User: The target is 4a-hydroxytetrahydrobiopterin dehydratase from Actinomycetes, and the binder is a nanobody. Residues are numbered sequentially along each chain.
Target sequence: MADELTPLTDPEIDERLKDLPGWSRAGDEITRTFSIRYHGGVALIVHVADIERLIGHHADIDLRRGSVRFGITTHDVGHKLTEADFDLARRIDGVAAAHGAV
Starting nanobody: EVQLVESGGGLVQAGGSLRLSCAASGRTFSIPLMGWFRQAPGKERTFVARIVWESGITYYADSVKGRFTISRDNAKNTVYLQMNSLKPEDTAIYYCAAKLEDGSSGGYDYWGQGTQVTVSS

Predicted starting complex, target first:
């Protein structure tokens, strides 16, 4: 479950990604880039950062003019993917929708 | 600077219990994450548990879930690891770690010296 930091197998990762359109795997990281105007991107990042502080799990975040990229992995287990990464990805999708990011 | 000091290790029979403590001192203001790692002889250090300081949310390695409990005492800047139903494979040096909000690499920024736990069969 999300409170367990255990590396997922490749089939488990593939299965979870089927439910997360827009996210893709790059090695031991899952990533998604959203289109959003610059100041909307700042607001999105602030909201995501608040969620991250609550759950204690963090993404790498890149803000560019017109986009925000998130990359998620679990450092505690040697940069492997865990259920916590997919839980954060689902939360980011919800916040991004509320901010009009695509 | 943050200093972490572990205590509570020792020798215990399989099936027994121990409680580890990790006292944080120095610039402890707003440490958002603390955790426990362990290193068996000849092995790499591995994750055991972590706790989010503000929310109290906890995470565990699969191998210890249901047997170990991480907790905190906000007033003492101390994190505990209650270890129940101990097995010989739990034998290791246990390290406390703290991650700062403004840390550099996504990993833990401060580490204690470790405390030995030995579980005899």
């Amino acid at each position: 479950m999300a409170d367990e930091l255990t590396p997922l197998t490749d089939p488990e990762i593939d299965e979870r990604l089927k439910d997360l359109p827009g996210w893709s795997r790059a090695g031991d990281e899952i990533t998604r880039t959203f289109s959003i105007r610059y100041h909307g991107g700042v607001a999105l990042i602030v909201h995501v950062a608040d969620i991250e502080r609550l759950i204690g799990h963090h993404a790498d975040i890149d803000l560019r003019r017109g986009s925000v990229r998130f990359g998620i992995t679990t450092h505690d287990v040697g940069h492997k993917l865990t259920e916590a990464d997919f839980d954060l990805a689902r939360r980011i999708d919800g916040v991004a929708a509320a901010h009009g990011a695509v | 600077e943050v200093q972490l000091v572990e205590s509570g290790g020792g020798l215990v029979q399989a099936g027994g219990s121990l409680r580890l403590s990790c006292a944080a001192s120095g610039r402890t203001f707003s440490i958002p994450l603390m955790g426990w790692f362990r290193q068996a002889p000849g092995k790499e250090r591995t994750f055991v548990a972590r706790i989010v300081w503000e929310s109290g949310i906890t995470y565990y390695a699969d191998s210890v879930k249901g047997r170990f409990t991480i907790s905190r005492d906000n007033a003492k800047n101390t994190v505990y690891l209650q270890m129940n139903s101990l097995k010989p494979e739990d034998t290791a040096i246990y390290y406390c770690a703290a991650k700062l909000e403004d840390g550099s690499s996504g990993g833990y920024d401060y580490w204690g010296q470790g405390t030995q736990v030995t579980v005899s069969s």
The structures and the binding outcomes discussed here all come from a structure prediction model; none was measured. The first mutant carries Pro32→Leu in CDR1. How does it compare with the start?

Expert: Pro32 has no steady contact with the target in the starting design, which is the first incumbent. The mutant is level with it in predicted affinity, so the start stays. Leu32 does pack against the target's His58, but that small nonpolar contact is probably too little to matter.

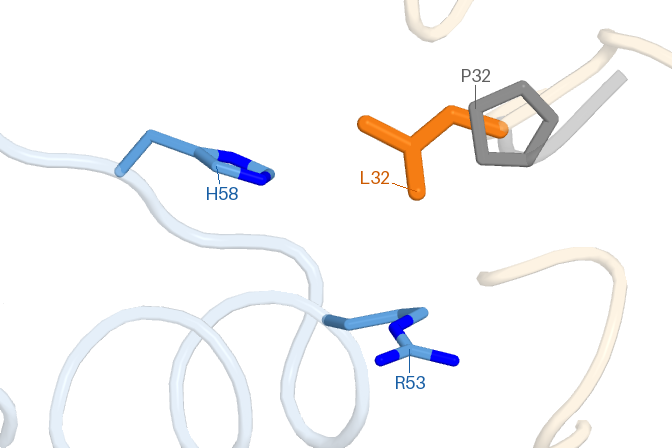
Close-up of Pro32→Leu, with the old side chain in gray, the new one in orange and the target's Arg53 and His58 in blue. Dashes in these pictures mark polar contacts in a single prediction; the text goes by what most predictions agree on, which may be fewer bonds.

User: Next, in CDR3, Ser105→Tyr puts a large aromatic side chain where a small polar one was. What does that do?

Expert: Ser105 makes no steady contact with the target. The substitution leaves predicted binding about where it was, and the incumbent is kept. Yet Tyr105 gains visible contacts: it packs on the target's Asp60 and His75 and hydrogen-bonds with both, while the binder's Ile57 now packs on Leu54. The contacts don't explain why so much new contact brings no predicted benefit.

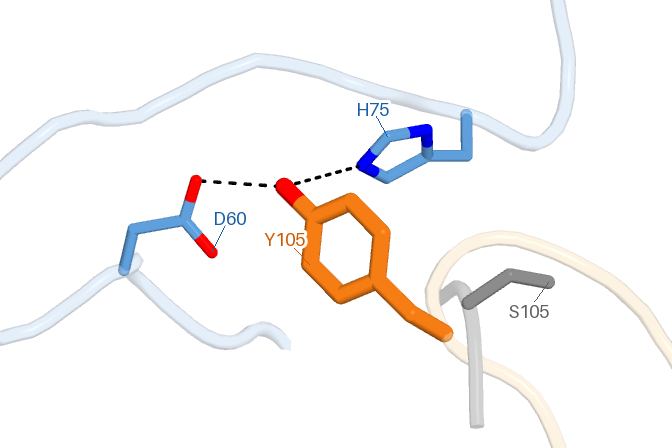
Close-up of Ser105→Tyr beside the target's Asp60 and His75.

User: The following mutant has two substitutions, Leu33→Ala in CDR1 and Trp53→Arg in CDR2. What were those residues doing?

Expert: Very little: Leu33 only grazes the target's Gly56, and Trp53 has no lasting contact. By the score, the double mutant is neither superior nor inferior, so the incumbent stands. Neither Ala33 nor Arg53 holds on to the target. Elsewhere, the backbone of Ser105 gains a hydrogen bond to His75, while Arg50 loses its hydrogen bond to His57 and its packing on Asp76. Perhaps these shifts offset one another, but the pair can't be separated.

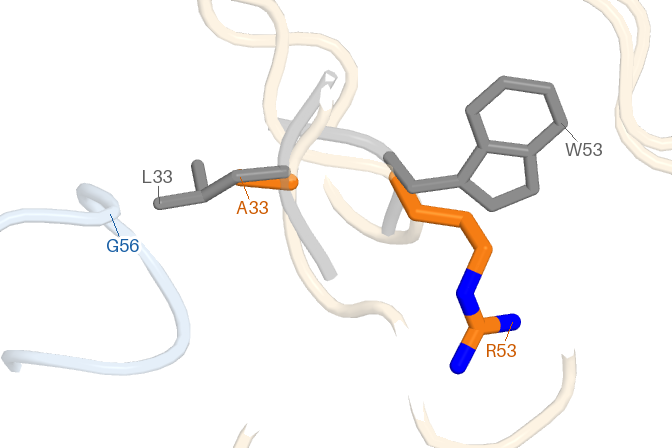
Close-up of Leu33→Ala and Trp53→Arg near the target's Gly56.

User: Back to CDR3, with Ser105→Asn. Does a slightly longer polar side chain find a partner?

Expert: It starts from a serine with no steady contact. The mutant ranks as an equal predicted binder, and the incumbent remains. Asn105 only brushes the target's His75, so this substitution probably changes too little at the interface to count.

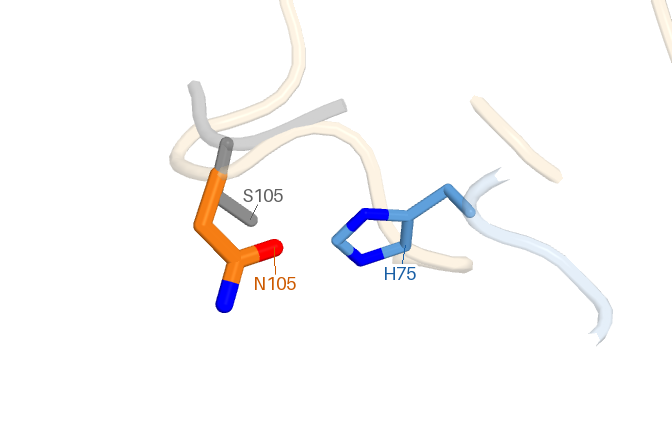
Close-up of Ser105→Asn by the target's His75.

User: And Ser105→Gly, which removes the side chain altogether?

Expert: Again, there is no steady contact to remove. Predicted affinity neither rises nor falls appreciably, and the incumbent is retained. Gly105 touches nothing lasting, but the partner of the target's Arg53 changes: the binder's Glu101 lets go of its salt bridge and Glu54, in CDR2, forms one instead. One acid replacing another may be why the result is level.

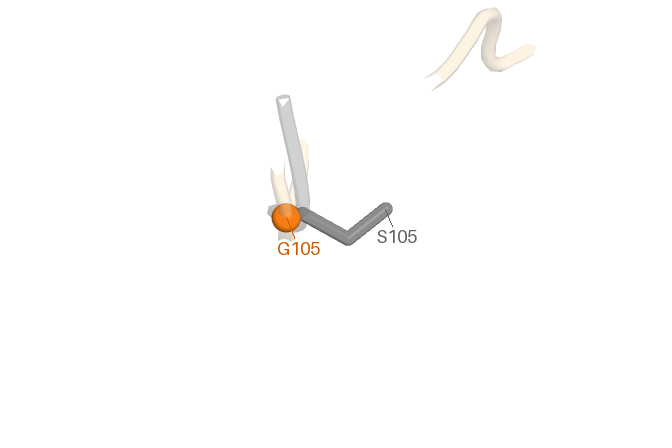
Close-up of Ser105→Gly, with no target residue near enough to be drawn.

User: Tyr108→Met is also in CDR3. What is at stake there?

Expert: Tyr108 packs on the target's Asp76 and hydrogen-bonds to it. Met108 can do the first but not the second through its side chain. Even so, the model expects no real change in binding, and the incumbent holds its place. Met108 has only a marginal contact with Asp76. Its bulk may partly stand in for the tyrosine, though the contacts alone don't show how.

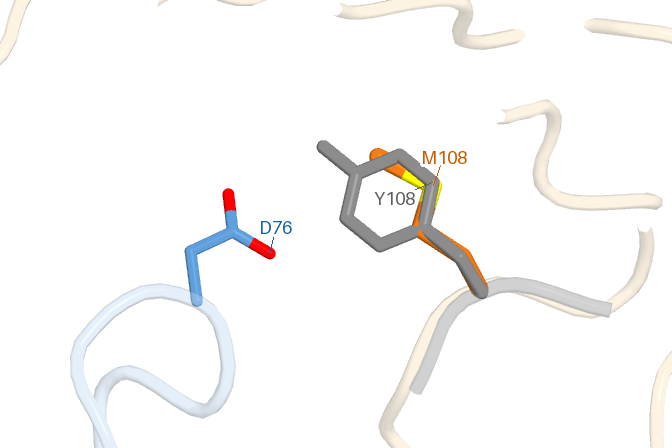
Close-up of Tyr108→Met at the target's Asp76.

User: What about Gly106→Met, which adds a long nonpolar side chain in CDR3?

Expert: Gly106 merely skims the target's His75. The mutant is on a par with the incumbent as a predicted binder and doesn't replace it. Met106 now packs on His75, so there is more contact but no predicted gain. Nonpolar contact with this histidine seems to be worth little here.

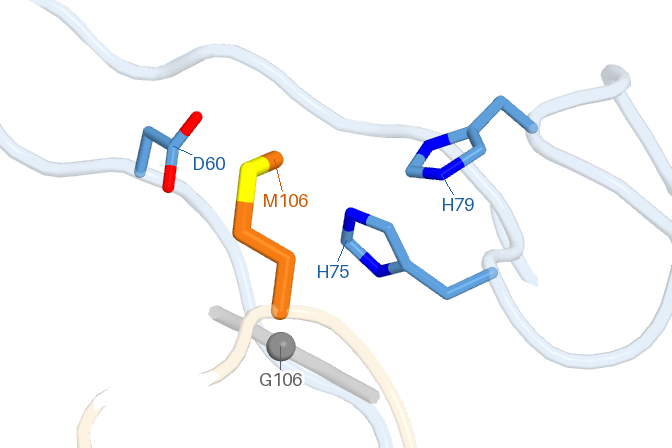
Close-up of Gly106→Met with the target's Asp60, His75 and His79.

User: Glu101→Gln keeps the size of a CDR3 side chain but takes away its charge. Does the charge matter?

Expert: Glu101 forms a salt bridge with the target's Arg53, which a neutral glutamine cannot do. Predicted binding is nevertheless essentially unchanged, and the incumbent stays. Gln101 has no steady contact, but Glu54 takes up the salt bridge with Arg53. That replacement probably covers the loss.

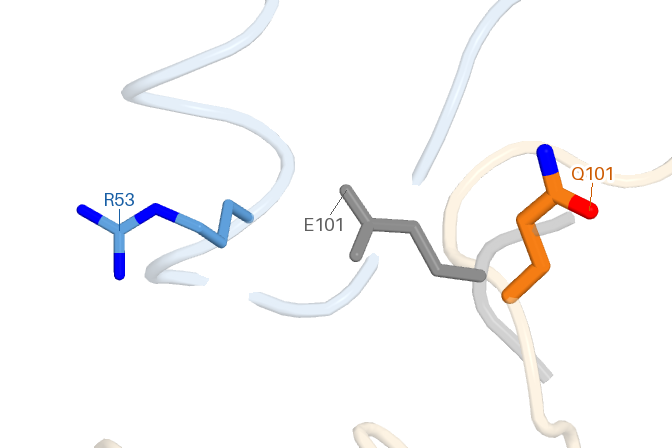
Close-up of Glu101→Gln at the target's Arg53.

User: In CDR2, Tyr59→Thr trades a large aromatic residue for a small one that still has a hydroxyl. What did the tyrosine touch?

Expert: Tyr59 packs on the target's Asp3, Leu5 and Ile55, and its side chain hydrogen-bonds to the backbone of Ile55. The mutant is far inferior by the score, and the incumbent is kept. The model doesn't settle on a pose it can trust, so no contacts can be given for Thr59. The likely reason is lost aromatic bulk, which a threonine can't replace.

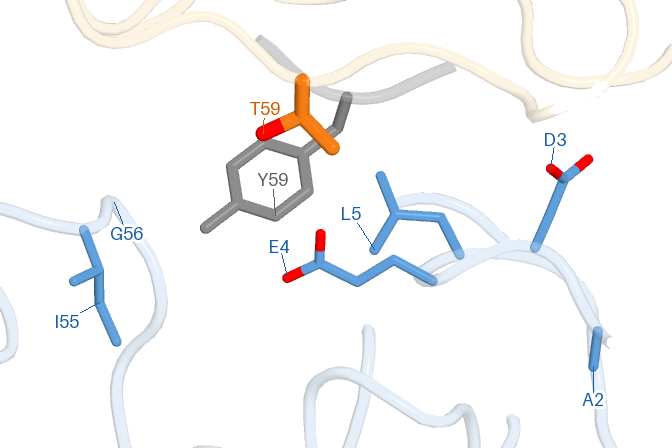
Close-up of Tyr59→Thr among target residues including Asp3, Leu5 and Ile55.

User: Now a CDR2 pair: Arg50→Lys, which keeps the positive charge, and Ile57→Phe, which adds an aromatic ring.

Expert: Arg50 has a salt bridge with the target's Asp76, packs on Asp76 and Leu5, and hydrogen-bonds to His57 and the backbone of Gly56. Ile57 just reaches Leu54 and Ile55. Together, the substitutions are predicted to strengthen binding, and this mutant becomes the incumbent. Lys50 keeps the salt bridge and the packing on Asp76 but drops the other contacts, and Val52 no longer packs on Gly56. Phe57 packs firmly on Ile55. The larger nonpolar surface may help, but the pair doesn't show which substitution deserves the credit.

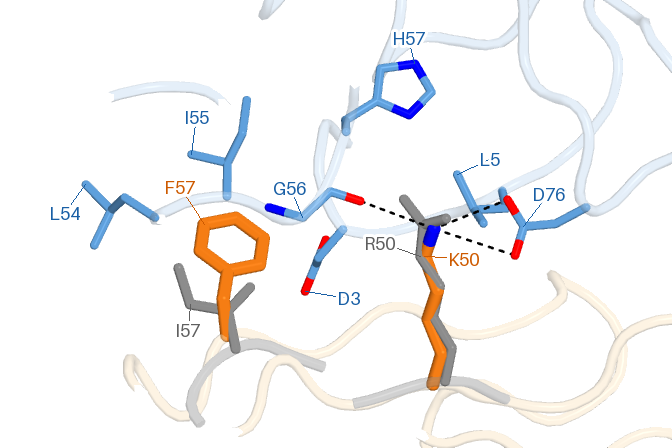
Close-up of Arg50→Lys and Ile57→Phe around target residues including Leu5, Ile55 and Asp76.

User: With Lys50 and Phe57 in place, the next mutant has Leu33→Pro in CDR1. Leu33 had only a slight contact before, didn't it?

Expert: Yes, a light touch on the target's Gly56. This mutant is a poorer predicted binder, so the incumbent doesn't change. Pro33 makes no steady contact. Val52 regains its packing on Gly56, but Phe57 loses its packing on Ile55. Proline is rigid and may disturb the neighboring loops; the lost leucine contact was too slight to be a convincing cause.

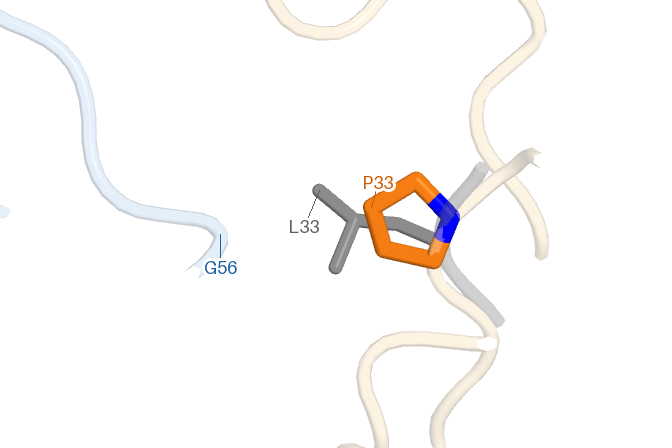
Close-up of Leu33→Pro near the target's Gly56.

User: Ser55→Gly, in CDR2, removes just one small side chain. What does the serine do?

Expert: Its side chain hydrogen-bonds to the backbone of the target's Leu54, and it packs on the same residue. The substitution is predicted to weaken binding greatly, and the incumbent is retained. Gly55 still has a hydrogen bond with Leu54, but between backbones. Val52 gains packing on Ile55 and Gly56, and Glu54 on Arg53, without making up the difference. Losing the serine's polar side chain is the likely cause.

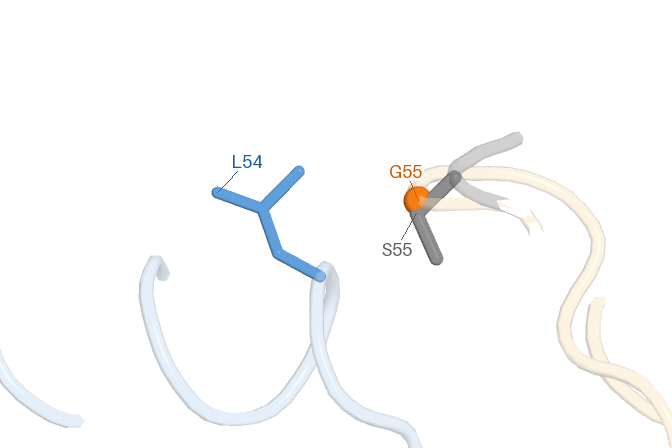
Close-up of Ser55→Gly at the target's Leu54.

User: Lys99→Glu reverses a charge in CDR3. What is the lysine's role?

Expert: It has no steady contact with the target. The mutant is superior by the score and becomes the new incumbent, with Glu99 alongside Lys50 and Phe57. Glu99 hydrogen-bonds to the target's His75, and Tyr108 now packs on that histidine too. The new polar contact may help, although Glu99 also sits close to Asp76, where two negative charges should repel.

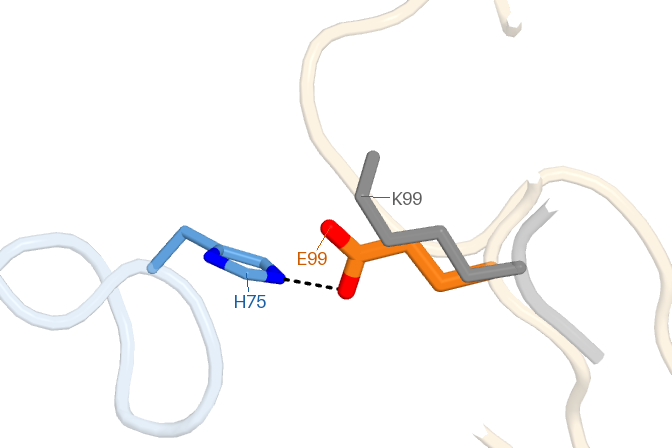
Close-up of Lys99→Glu by the target's His75.

User: On that background, Tyr108→Asn tries a smaller, polar side chain in CDR3. What does Tyr108 touch now?

Expert: It packs on the target's His75 and Asp76 and hydrogen-bonds to Asp76. With Asn108, predicted affinity falls sharply, and the incumbent stays. Only a faint contact with Asp76 is left. Met108 also lost the hydrogen bond yet held level, so that bond alone doesn't account for the drop. Asparagine's smaller size may matter, but the earlier test was on a different background.

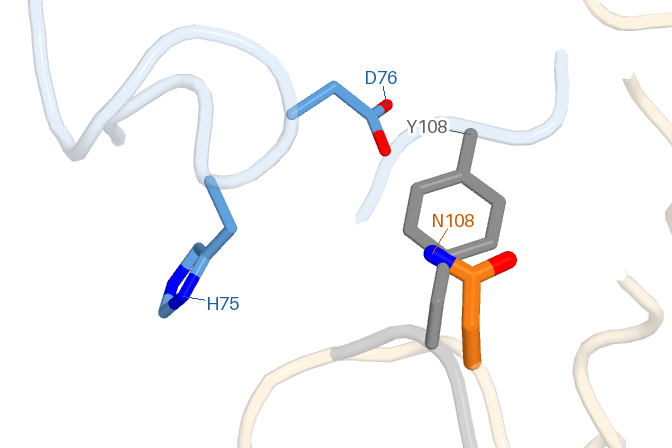
Close-up of Tyr108→Asn at the target's His75 and Asp76.

User: Suppose both CDR2 changes are undone at once, Lys50→Arg and Phe57→Ile, while Glu99 stays?

Expert: In the incumbent, Lys50 packs on the target's Leu5 and Asp76, forms a salt bridge with Asp76 and hydrogen-bonds to the backbone of Gly56. Phe57 packs on Ile55. The reversal is predicted to diminish binding, so the incumbent keeps both. Arg50 retains everything but the packing on Leu5, and Ile57 again only grazes Leu54 and Ile55. Less nonpolar contact is a plausible reason. The pair is now favored on two backgrounds, but its halves remain untested alone.

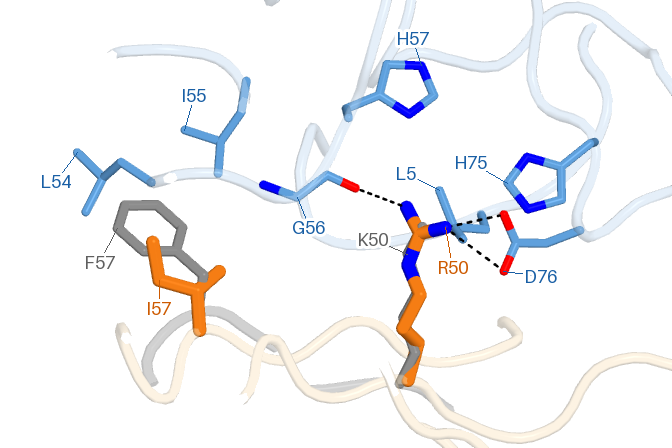
Close-up of Lys50→Arg and Phe57→Ile around target residues including Leu5, Ile55 and Asp76.

User: Position 32 in CDR1 comes up again, this time as Pro32→Tyr.

Expert: The proline still has no steady contact. This mutant is a better predicted binder and takes over as the incumbent. Tyr32 packs on the target's Arg53, Gly56 and His58, and its side chain hydrogen-bonds to the backbone of Glu52 and Arg53. Leu32 reached only His58 and gave no gain, so the tyrosine's size and polar group together probably matter. Glu99 loses its hydrogen bond to His75, which leaves that bond's value in doubt.

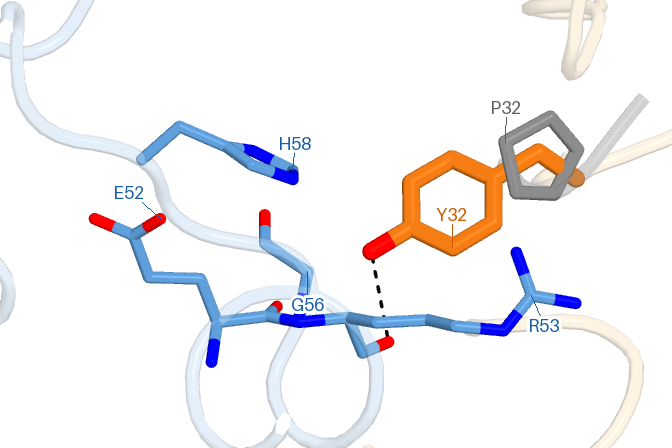
Close-up of Pro32→Tyr among the target's Glu52, Arg53, Gly56 and His58.

User: Then two CDR2 substitutions together: Ser55→Tyr and Phe57→Leu.

Expert: Ser55 packs on the target's Leu54 and hydrogen-bonds to its backbone, while Phe57 packs on Ile55. The double mutant is inferior by the score, and the incumbent stands. Tyr55 packs on Arg53 and Leu54 but lacks the serine's hydrogen bond; Leu57 still packs on Ile55. Tyr32 gains a hydrogen bond to His58 but loses its packing on Gly56, and Tyr59 adds packing on Ala2. The missing bond at 55 may be to blame, though the shared test can't prove it.

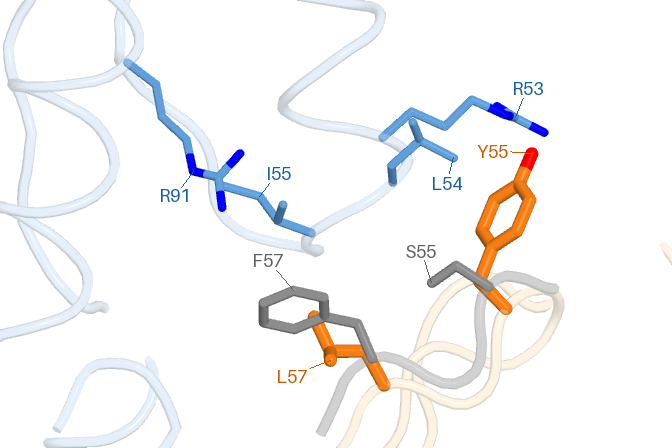
Close-up of Ser55→Tyr and Phe57→Leu near target residues including Arg53, Leu54 and Ile55.

User: Which design is best overall, and how far is it from the start?

Expert: The best is the incumbent with Pro32→Tyr, Arg50→Lys, Ile57→Phe and Lys99→Glu. It is a far better predicted binder than the start, and the model is confident of its interface.
Final nanobody: EVQLVESGGGLVQAGGSLRLSCAASGRTFSIYLMGWFRQAPGKERTFVAKIVWESGFTYYADSVKGRFTISRDNAKNTVYLQMNSLKPEDTAIYYCAAELEDGSSGGYDYWGQGTQVTVSS

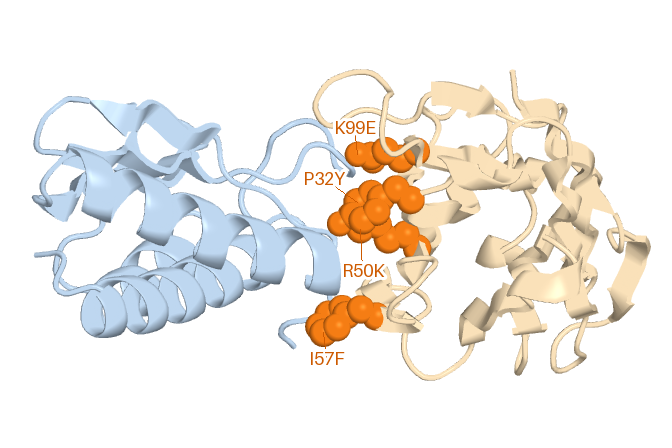
The whole final complex, with the target in pale blue, the binder in pale orange and the side chains that differ from the start as orange spheres.

User: So what does this target want from a binder?

Expert: The predictions favor a CDR2 that meets the target's Leu54–Gly56 stretch closely. Position 59 needs a large aromatic such as Tyr; Thr is too small. Position 55 needs a small side chain that can hydrogen-bond, as Ser does: Gly fares far worse, and Tyr fares worse in a paired test. Position 50 calls for a positive charge facing Asp76. Lys50 with Phe57 is preferred to Arg50 with Ile57, but only as a pair.

In CDR1, Tyr suits position 32, where it offers both packing and hydrogen bonds; Leu adds nothing. Pro is best avoided at 33, while Ala was tolerated there alongside another substitution.

In CDR3, Tyr108 is worth keeping: Asn is strongly disfavored, though Met held level on the starting background. Glu is favored over Lys at 99, for reasons the contacts leave unsettled. An acid facing Arg53 makes sense, but Glu101 seems replaceable when Glu54 can step in. Positions 105 and 106 accept changes without predicted benefit, so extra contact with His75 is not a goal in itself.

The framework contacts, from Phe47, Tyr60, Asp62 and Lys65, were never varied, so their importance remains open.